The starting design is a 123-residue nanobody that lays its CDR3 loop along a strand of the target and rests against the neighbouring helical surface. The target is a copper-exporting protein from an Erysipelotrichaceae bacterium, or possibly one domain of it. All structures here are modelled, and all effects on binding are predicted from them rather than measured.

Target sequence: MISKKISIKGMHCSHCAGLINIELYSIKEVMDVKVDIRDQQAIVRLKQDIDNALLIRAVEKAGYMVEFIS

Starting nanobody: QVQLQESGGGLVQPGGSLRLSCAASGDFDSIDFTGWYRQAPGHQRELVAVKYKGGGARYTESVKGRFTISRDNARKMVYLQMNSLKPEDTAVYYCNAQRLIVRGSIVTAYPYWGQGTQVTVSS

The predicted pose of the binder on its target:
Amino acid sequence: MISKKISIKGMHCSHCAGLINIELYSIKEVMDVKVDIRDQQAIVRLKQDIDNALLIRAVEKAGYMVEFIS
Amino acid sequence: QVQLQESGGGLVQPGGSLRLSCAASGDFDSIDFTGWYRQAPGHQRELVAVKYKGGGARYTESVKGRFTISRDNARKMVYLQMNSLKPEDTAVYYCNAQRLIVRGSIVTAYPYWGQGTQVTVSS
């Protein structure tokens, strides 16, 4: 089980976090998503490692920009 | 707890229109997002439209200008008006509702799904 942190620009409200949750859960390897509005990051738990581009694309579909992934 | 039931699907010729309805029962006021997804044979389920309670709507690019999502809180209904239908719109359409769960600064979403209604667009 792998965990990644996605740092996200401009995520200041709960409905913003909701959109990001919705898009990240569309990725089949994603098991769990928690979005932290204060820290401006999403924490995803994965069944197996995946290309970060999939995570970046999901956040961009929600309308937000990824700063970095760690 | 929310339960969702779709209706309004059917067979229509290209260029035609359909209006999908989604009746909600239970605590609809707790729902933050309402939406429609579709799944064609051999494809993954895709988002068609989503609407934030009291806010605007977002659409996948292929349906912009043709489809309109709306929400009626008093009647506990979600609608999808589909105009200028194309064969590629053929799919099972699912009503979706999302409740946000907020604990401190952490937000998660809890989804509810309908059973689906078939839309077929054929010449």

Residues are numbered sequentially along each chain, not by an antibody scheme. In CDR3, Ser105 and Val107 make backbone-to-backbone hydrogen bonds with target Ile37 and Val35, respectively. Ser105 also hydrogen-bonds to target Asp36 and leans on Arg38, while Val107 nestles against target Ser14, Ala17 and Ile37 and bonds through its backbone to Asn21. Binder Ile106 and Thr108 touch target Asp36 and Lys34.

On the helical surface, binder Phe33 covers target His15, Gly18, Leu19 and Ile22. Binder Tyr52, Gln98, Leu100 and Ala109 meet target His15, Ile22, Gly18 and Asn21, in that order, and binder Arg58 hydrogen-bonds to the target backbone at Lys61 and Ala62.

Step 1 is V107I, and the variant's predicted affinity probably stays level with that of the starting design. Isoleucine adds a carbon to this CDR3 side chain while keeping valine's branch next to the backbone. It holds on to target Ser14, Ala17 and Val35 but loses Ile37 and the bond to Asn21. Elsewhere, binder Leu47 and Arg58 pick up target Ile22 and Leu19, which may compensate. The starting design remains the incumbent, meaning the best design so far and the basis for the next mutation.

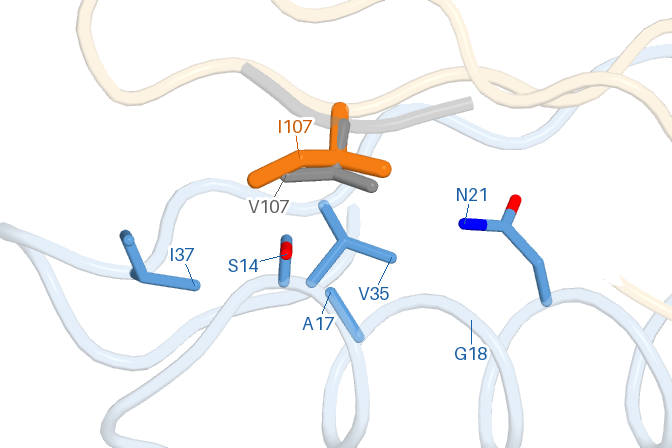
V107I, with the old side chain in gray, the new one in orange, and target residues including Ser14, Ala17, Val35 and Ile37 in blue. Each close-up shows one of several predicted models, with close polar atoms joined by dashes; a bond that most other predictions lack is treated as absent in the text.

Following Y110D in step 2, predicted binding is essentially unaltered. Neither tyrosine nor aspartate makes a lasting contact with the target from this CDR3 position, which probably explains why so large a chemical change is tolerated. The incumbent stays.

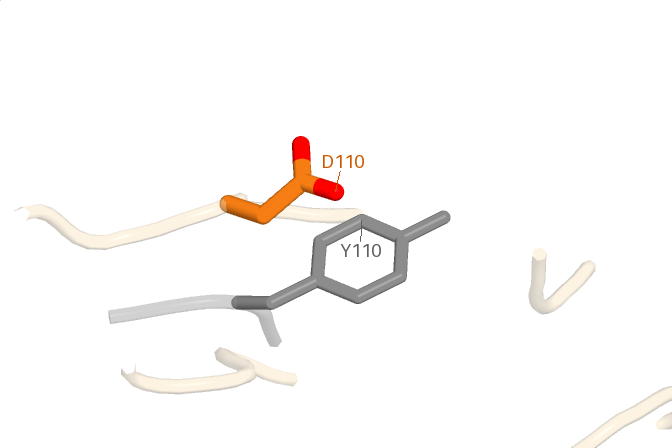
Y110D, with no target residue near enough to be drawn.

Applied to the incumbent in step 3, R58Y+S105A is predicted to disfavor binding. The pair removes the CDR2 arginine that bonded to the backbone of target Lys61 and Ala62, along with the CDR3 hydroxyl that bonded to target Asp36. Losing those polar links may be the cost, but the variant cannot be placed reliably on the target, so its contacts are unknown and neither mutation can be blamed alone. Both are dropped.

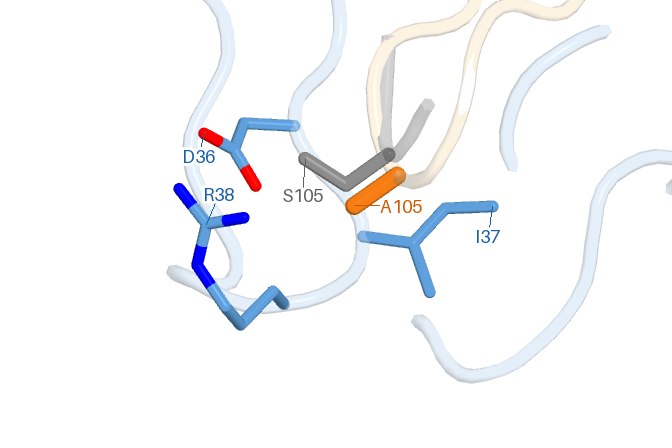
S105A beside target Asp36, Ile37 and Arg38.

In step 4, modelled engagement of the target by the Y52W variant persists about unchanged. The larger CDR2 ring rests on target His15 as tyrosine did, so extra aromatic surface seems to buy little here. Binder Leu47 gains target Ile22 while binder Thr108 lets go of Lys34, and the mutation is not kept.

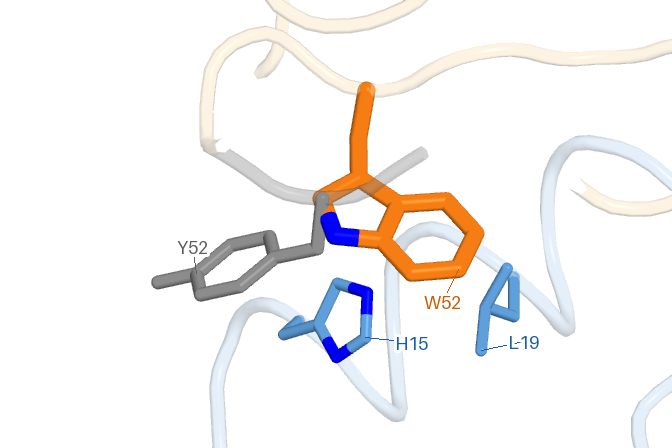
Y52W with target His15 and Leu19.

Step 5 brings Q98M, and in terms of predicted binding the variant is improved. Glutamine at this CDR3 position touched only target Ile22, whereas methionine lies across Asn21, Ile22 and Tyr25. A flexible, nonpolar side chain plausibly suits this largely greasy stretch of helix better than an amide does.

The surroundings adjust too. Framework Arg45 bonds to the backbone of target Tyr25, framework Leu47 meets Ile22, binder Arg58 trades its packing against Ala62 for Leu19, and binder Thr108 leaves Lys34. The Q98M variant becomes the incumbent.

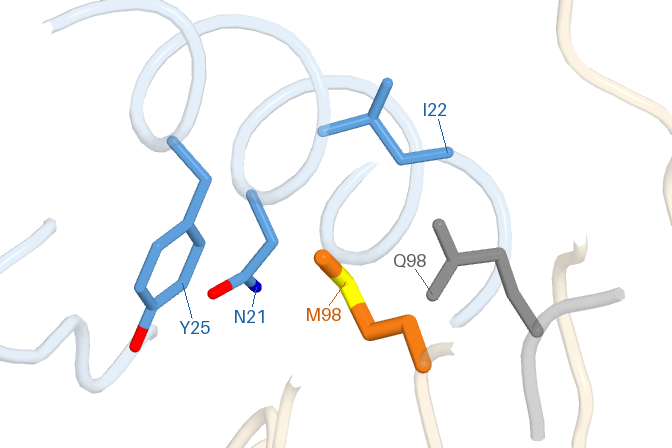
Q98M with target Asn21, Ile22 and Tyr25.

Predicted affinity for the F33I variant, step 6, stays about the same. The CDR1 phenylalanine spanned target His15, Gly18 and Ile22; isoleucine reaches only His15, and the nanobody settles in a different position. Framework Tyr37 now packs against target Ile22 instead of bonding to its backbone and touching Ser26. Framework Arg45 releases target Tyr25 and, along with Gln44, bonds to target Lys61. These exchanges may cancel out, and the incumbent keeps Phe33.

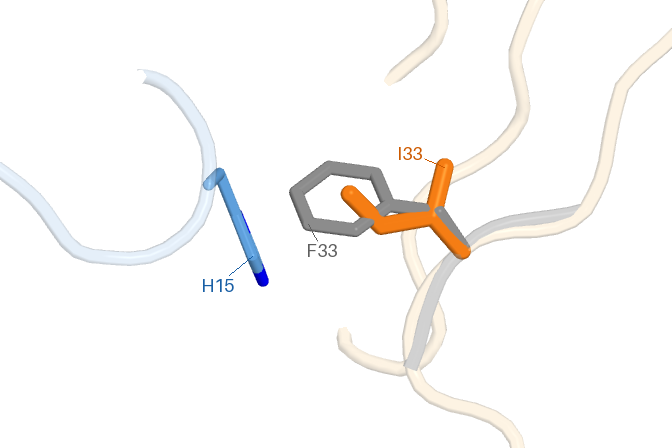
F33I near target His15, with the old binder laid onto the new pose.

Step 7 is S105D, whose computed affinity probably sinks below the incumbent's. The backbone bond to target Ile37 and the contact with Arg38 survive, but the hydrogen bond to Asp36 goes. The mutation puts a negative charge beside that target aspartate, so repulsion is a likely cause. Binder Arg58 regains target Ala62 without making up the difference, and Ser105 stays.

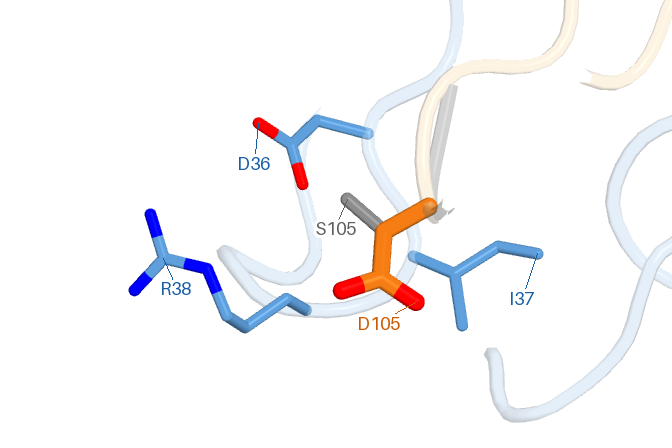
S105D beside target Asp36, Ile37 and Arg38.

Following V107S in step 8, predicted binding is reduced. Serine keeps the backbone bond to target Val35 but gives up valine's packing against Ser14, Ala17 and Ile37. Binder Phe33 and Leu100 also lose target His15 and Gly18, although binder Tyr52 gains Leu19. A small polar side chain apparently leaves the space between helix and strand underfilled, and the mutation is discarded.

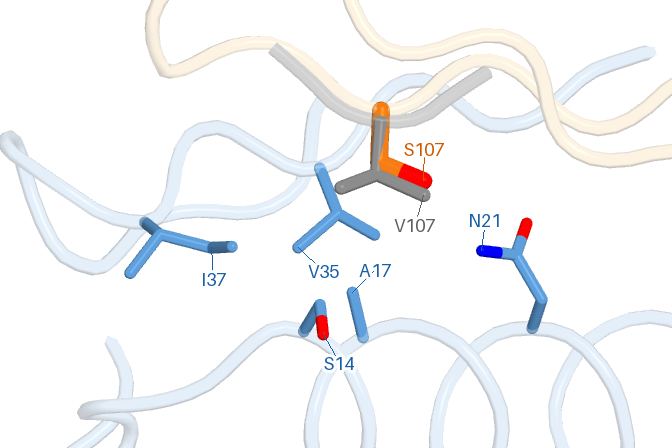
V107S among target Ser14, Ala17, Asn21, Val35 and Ile37.

Applied to the incumbent in step 9, Y52D is predicted to favor binding. Tyrosine simply lay against target His15, while aspartate keeps that contact and adds a hydrogen bond. A carboxylate is a good acceptor for the NH of a histidine ring, which offers a reasonable explanation. Y52D joins Q98M in the incumbent.

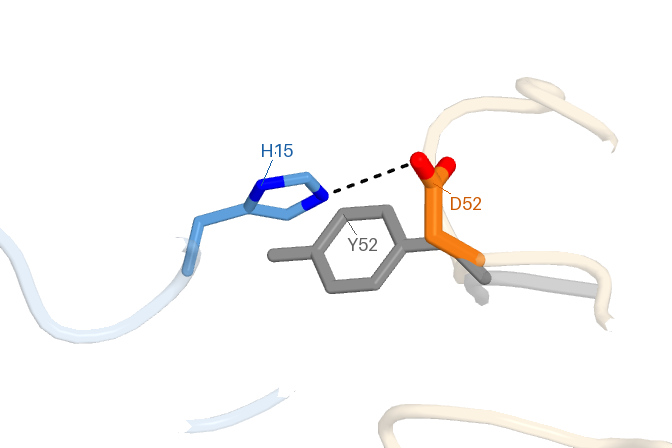
Y52D next to target His15.

In step 10, modelled engagement of the target by the S105Y+Y110D variant intensifies. Tyr105 retains the backbone bond to target Ile37 and the packing against Arg38, and it hydrogen-bonds to Arg38 where serine bonded to Asp36. Asp110 still has no stable partner, and binder Thr108 recovers target Lys34.

Because Y110D alone was neutral, Tyr105 is the likelier source of the gain, although that test used an earlier design. The Asp36 bond also looks dispensable, which supports charge as the trouble with S105D. Both mutations are carried forward.

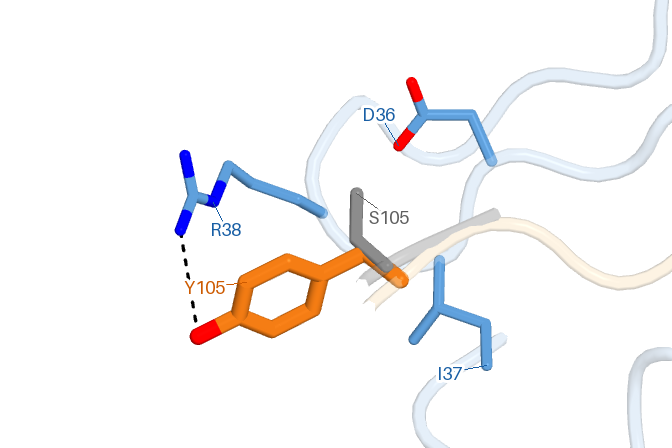
S105Y beside target Asp36, Ile37 and Arg38.

Step 11 brings V107L, and in terms of predicted binding the variant is severely impaired. Leucine keeps target Ser14, Ala17 and the Val35 bond but loses Ile37. Isoleucine lost that contact too at no evident cost, so the contacts do not explain the drop. Shape may: valine and isoleucine branch at the beta carbon, which suits an extended strand, whereas leucine carries its bulk farther out. Val107 stays.

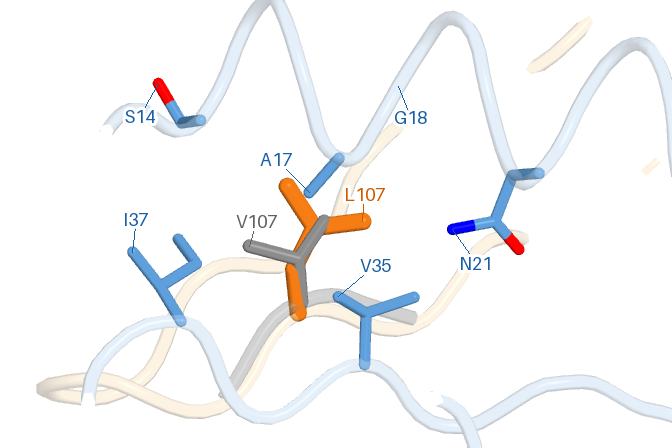
V107L among target Ser14, Ala17, Gly18, Asn21, Val35 and Ile37.

Predicted affinity for the D52G+I106P variant, step 12, goes down sharply. No dependable arrangement of the complex emerges, so we can reason only from the old contacts. Glycine removes the side chain that touched target His15. Proline replaces an isoleucine lying against target Lys34 and Asp36, and its ring may distort the paired stretch of CDR3. Either or both could be responsible, and neither is kept.

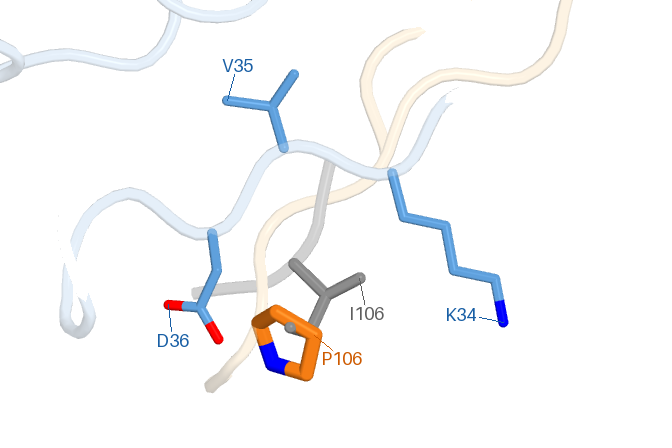
I106P with target Lys34, Val35 and Asp36.

Step 13 is V107N, whose computed affinity probably falls far below the incumbent's. Asparagine keeps target Ser14, Ala17 and the Val35 bond, and even adds a hydrogen bond to Ser14, but it loses Ile37. Binder Gln44 and Tyr105 gain packing against target Leu54 and Ile37. The new contacts presumably cannot repay the cost of taking an amide out of water into a site suited to valine. The incumbent stands.

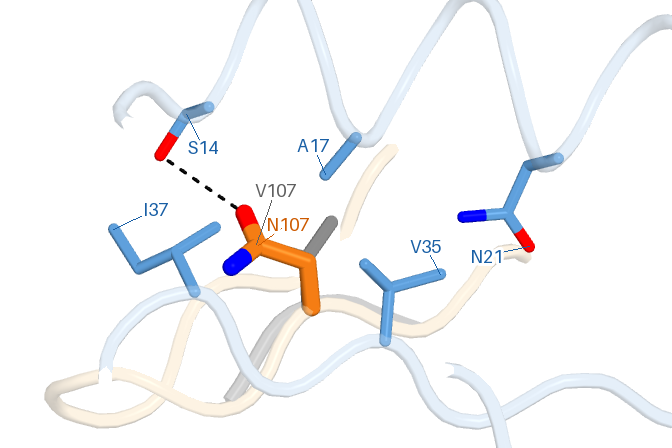
V107N among target Ser14, Ala17, Asn21, Val35 and Ile37.

Following P111V in step 14, predicted binding is enhanced. Both residues touch target Tyr25 from the end of CDR3, but with valine, framework Trp113 reaches that ring too, while binder Ala109 loses target Asn21. Lifting proline's backbone constraint may let the nanobody close more snugly around Tyr25. P111V enters the incumbent.

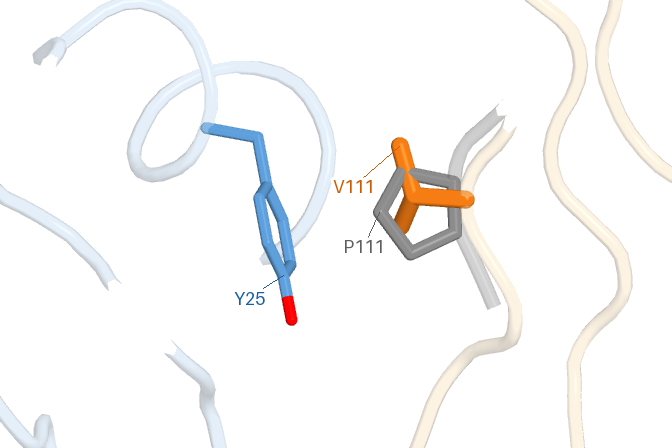
P111V next to target Tyr25.

Applied to the incumbent in step 15, Y105F is predicted to be neutral for binding. Both residues lie against target Arg38 and keep the backbone bond to Ile37. Tyrosine's hydrogen bond to Arg38 is already absent from the incumbent's model, suggesting that the ring matters more than its hydroxyl. Tyr105 is retained.

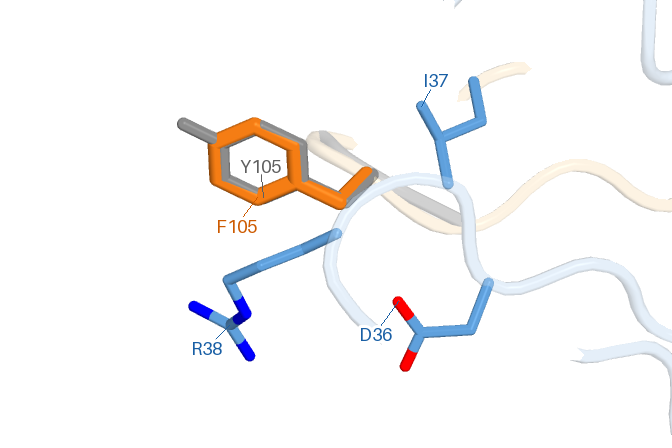
Y105F beside target Asp36, Ile37 and Arg38.

Step 16 tries V107S on the present incumbent, and modelled engagement of the target wanes greatly. As before, the backbone bond to target Val35 holds while the packing against Ser14, Ala17 and Ile37 disappears. A new contact between binder Val50 and target Ile22 does not rescue it. Gains elsewhere have evidently not made this valine expendable, and it stays.

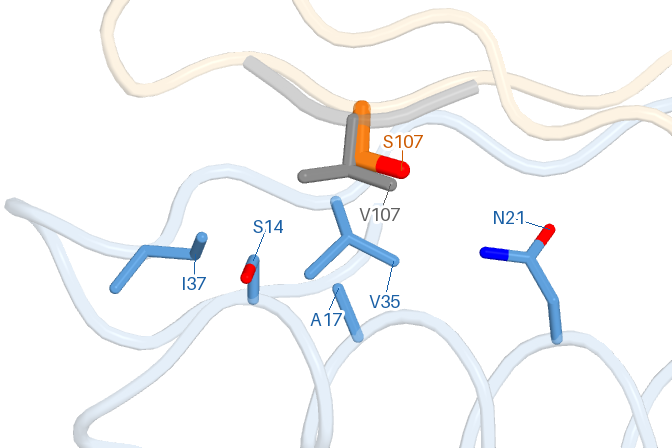
V107S with target Ser14, Ala17, Asn21, Val35 and Ile37.

Step 17 brings D52E, and in terms of predicted binding the variant is about unchanged. By now Asp52 only grazes target His15. The longer glutamate reaches it with a hydrogen bond, but binder Phe33 loses its own contact with that histidine, perhaps offsetting the gain. The incumbent keeps Asp52.

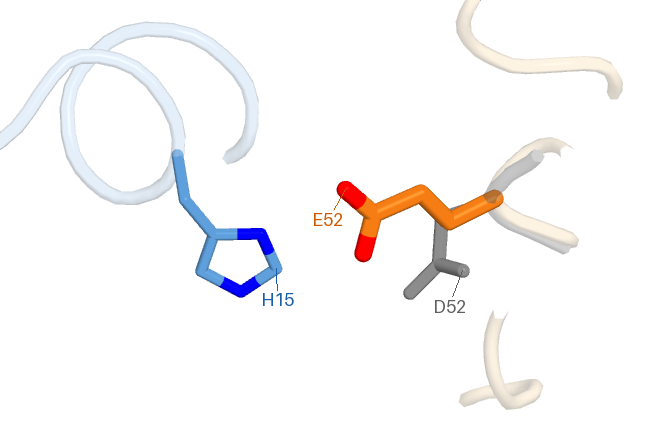
D52E next to target His15.

The best design overall carries Y52D+Q98M+S105Y+Y110D+P111V. Its interface is modelled with confidence, and it is predicted to bind far better than the starting nanobody.

Final nanobody: QVQLQESGGGLVQPGGSLRLSCAASGDFDSIDFTGWYRQAPGHQRELVAVKDKGGGARYTESVKGRFTISRDNARKMVYLQMNSLKPEDTAVYYCNAMRLIVRGYIVTADVYWGQGTQVTVSS

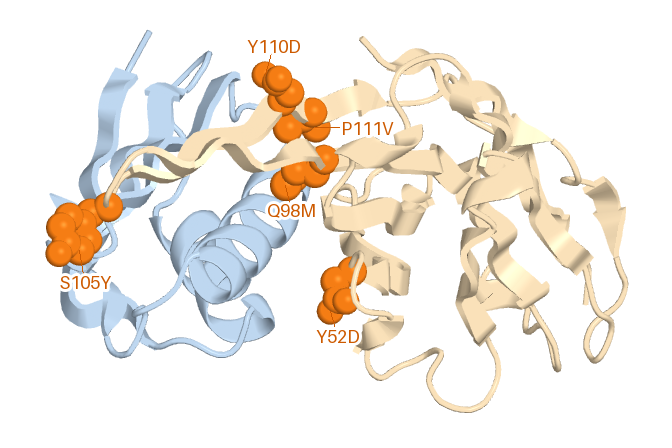
The whole final complex, with the target in pale blue, the binder in pale orange and the side chains that differ from the start as orange spheres.

Against this target, the predictions favor a CDR3 whose backbone pairs with target Val35 and Ile37, with a nonpolar, beta-branched residue at binder position 107. Valine serves well and isoleucine matched it in the starting design, whereas serine, asparagine and leucine are best avoided. Position 105 appears to prefer an aromatic ring against target Arg38, and to dislike a negative charge beside Asp36.

On the helix, the predictions favor nonpolar cover for target Ile22 and Tyr25, supplied by binder Met98 and Val111 with Phe33, Leu47 and Trp113, while binder Tyr37, Arg45 and Arg58 hydrogen-bond to the target backbone. An acidic residue suits position 52 near target His15, though its hydrogen bond comes and goes, and position 110 accepts either tyrosine or aspartate. Replacing binder Arg58, or putting glycine at 52 or proline at 106, calls for caution, since each was tried only within a pair that lowered predicted binding.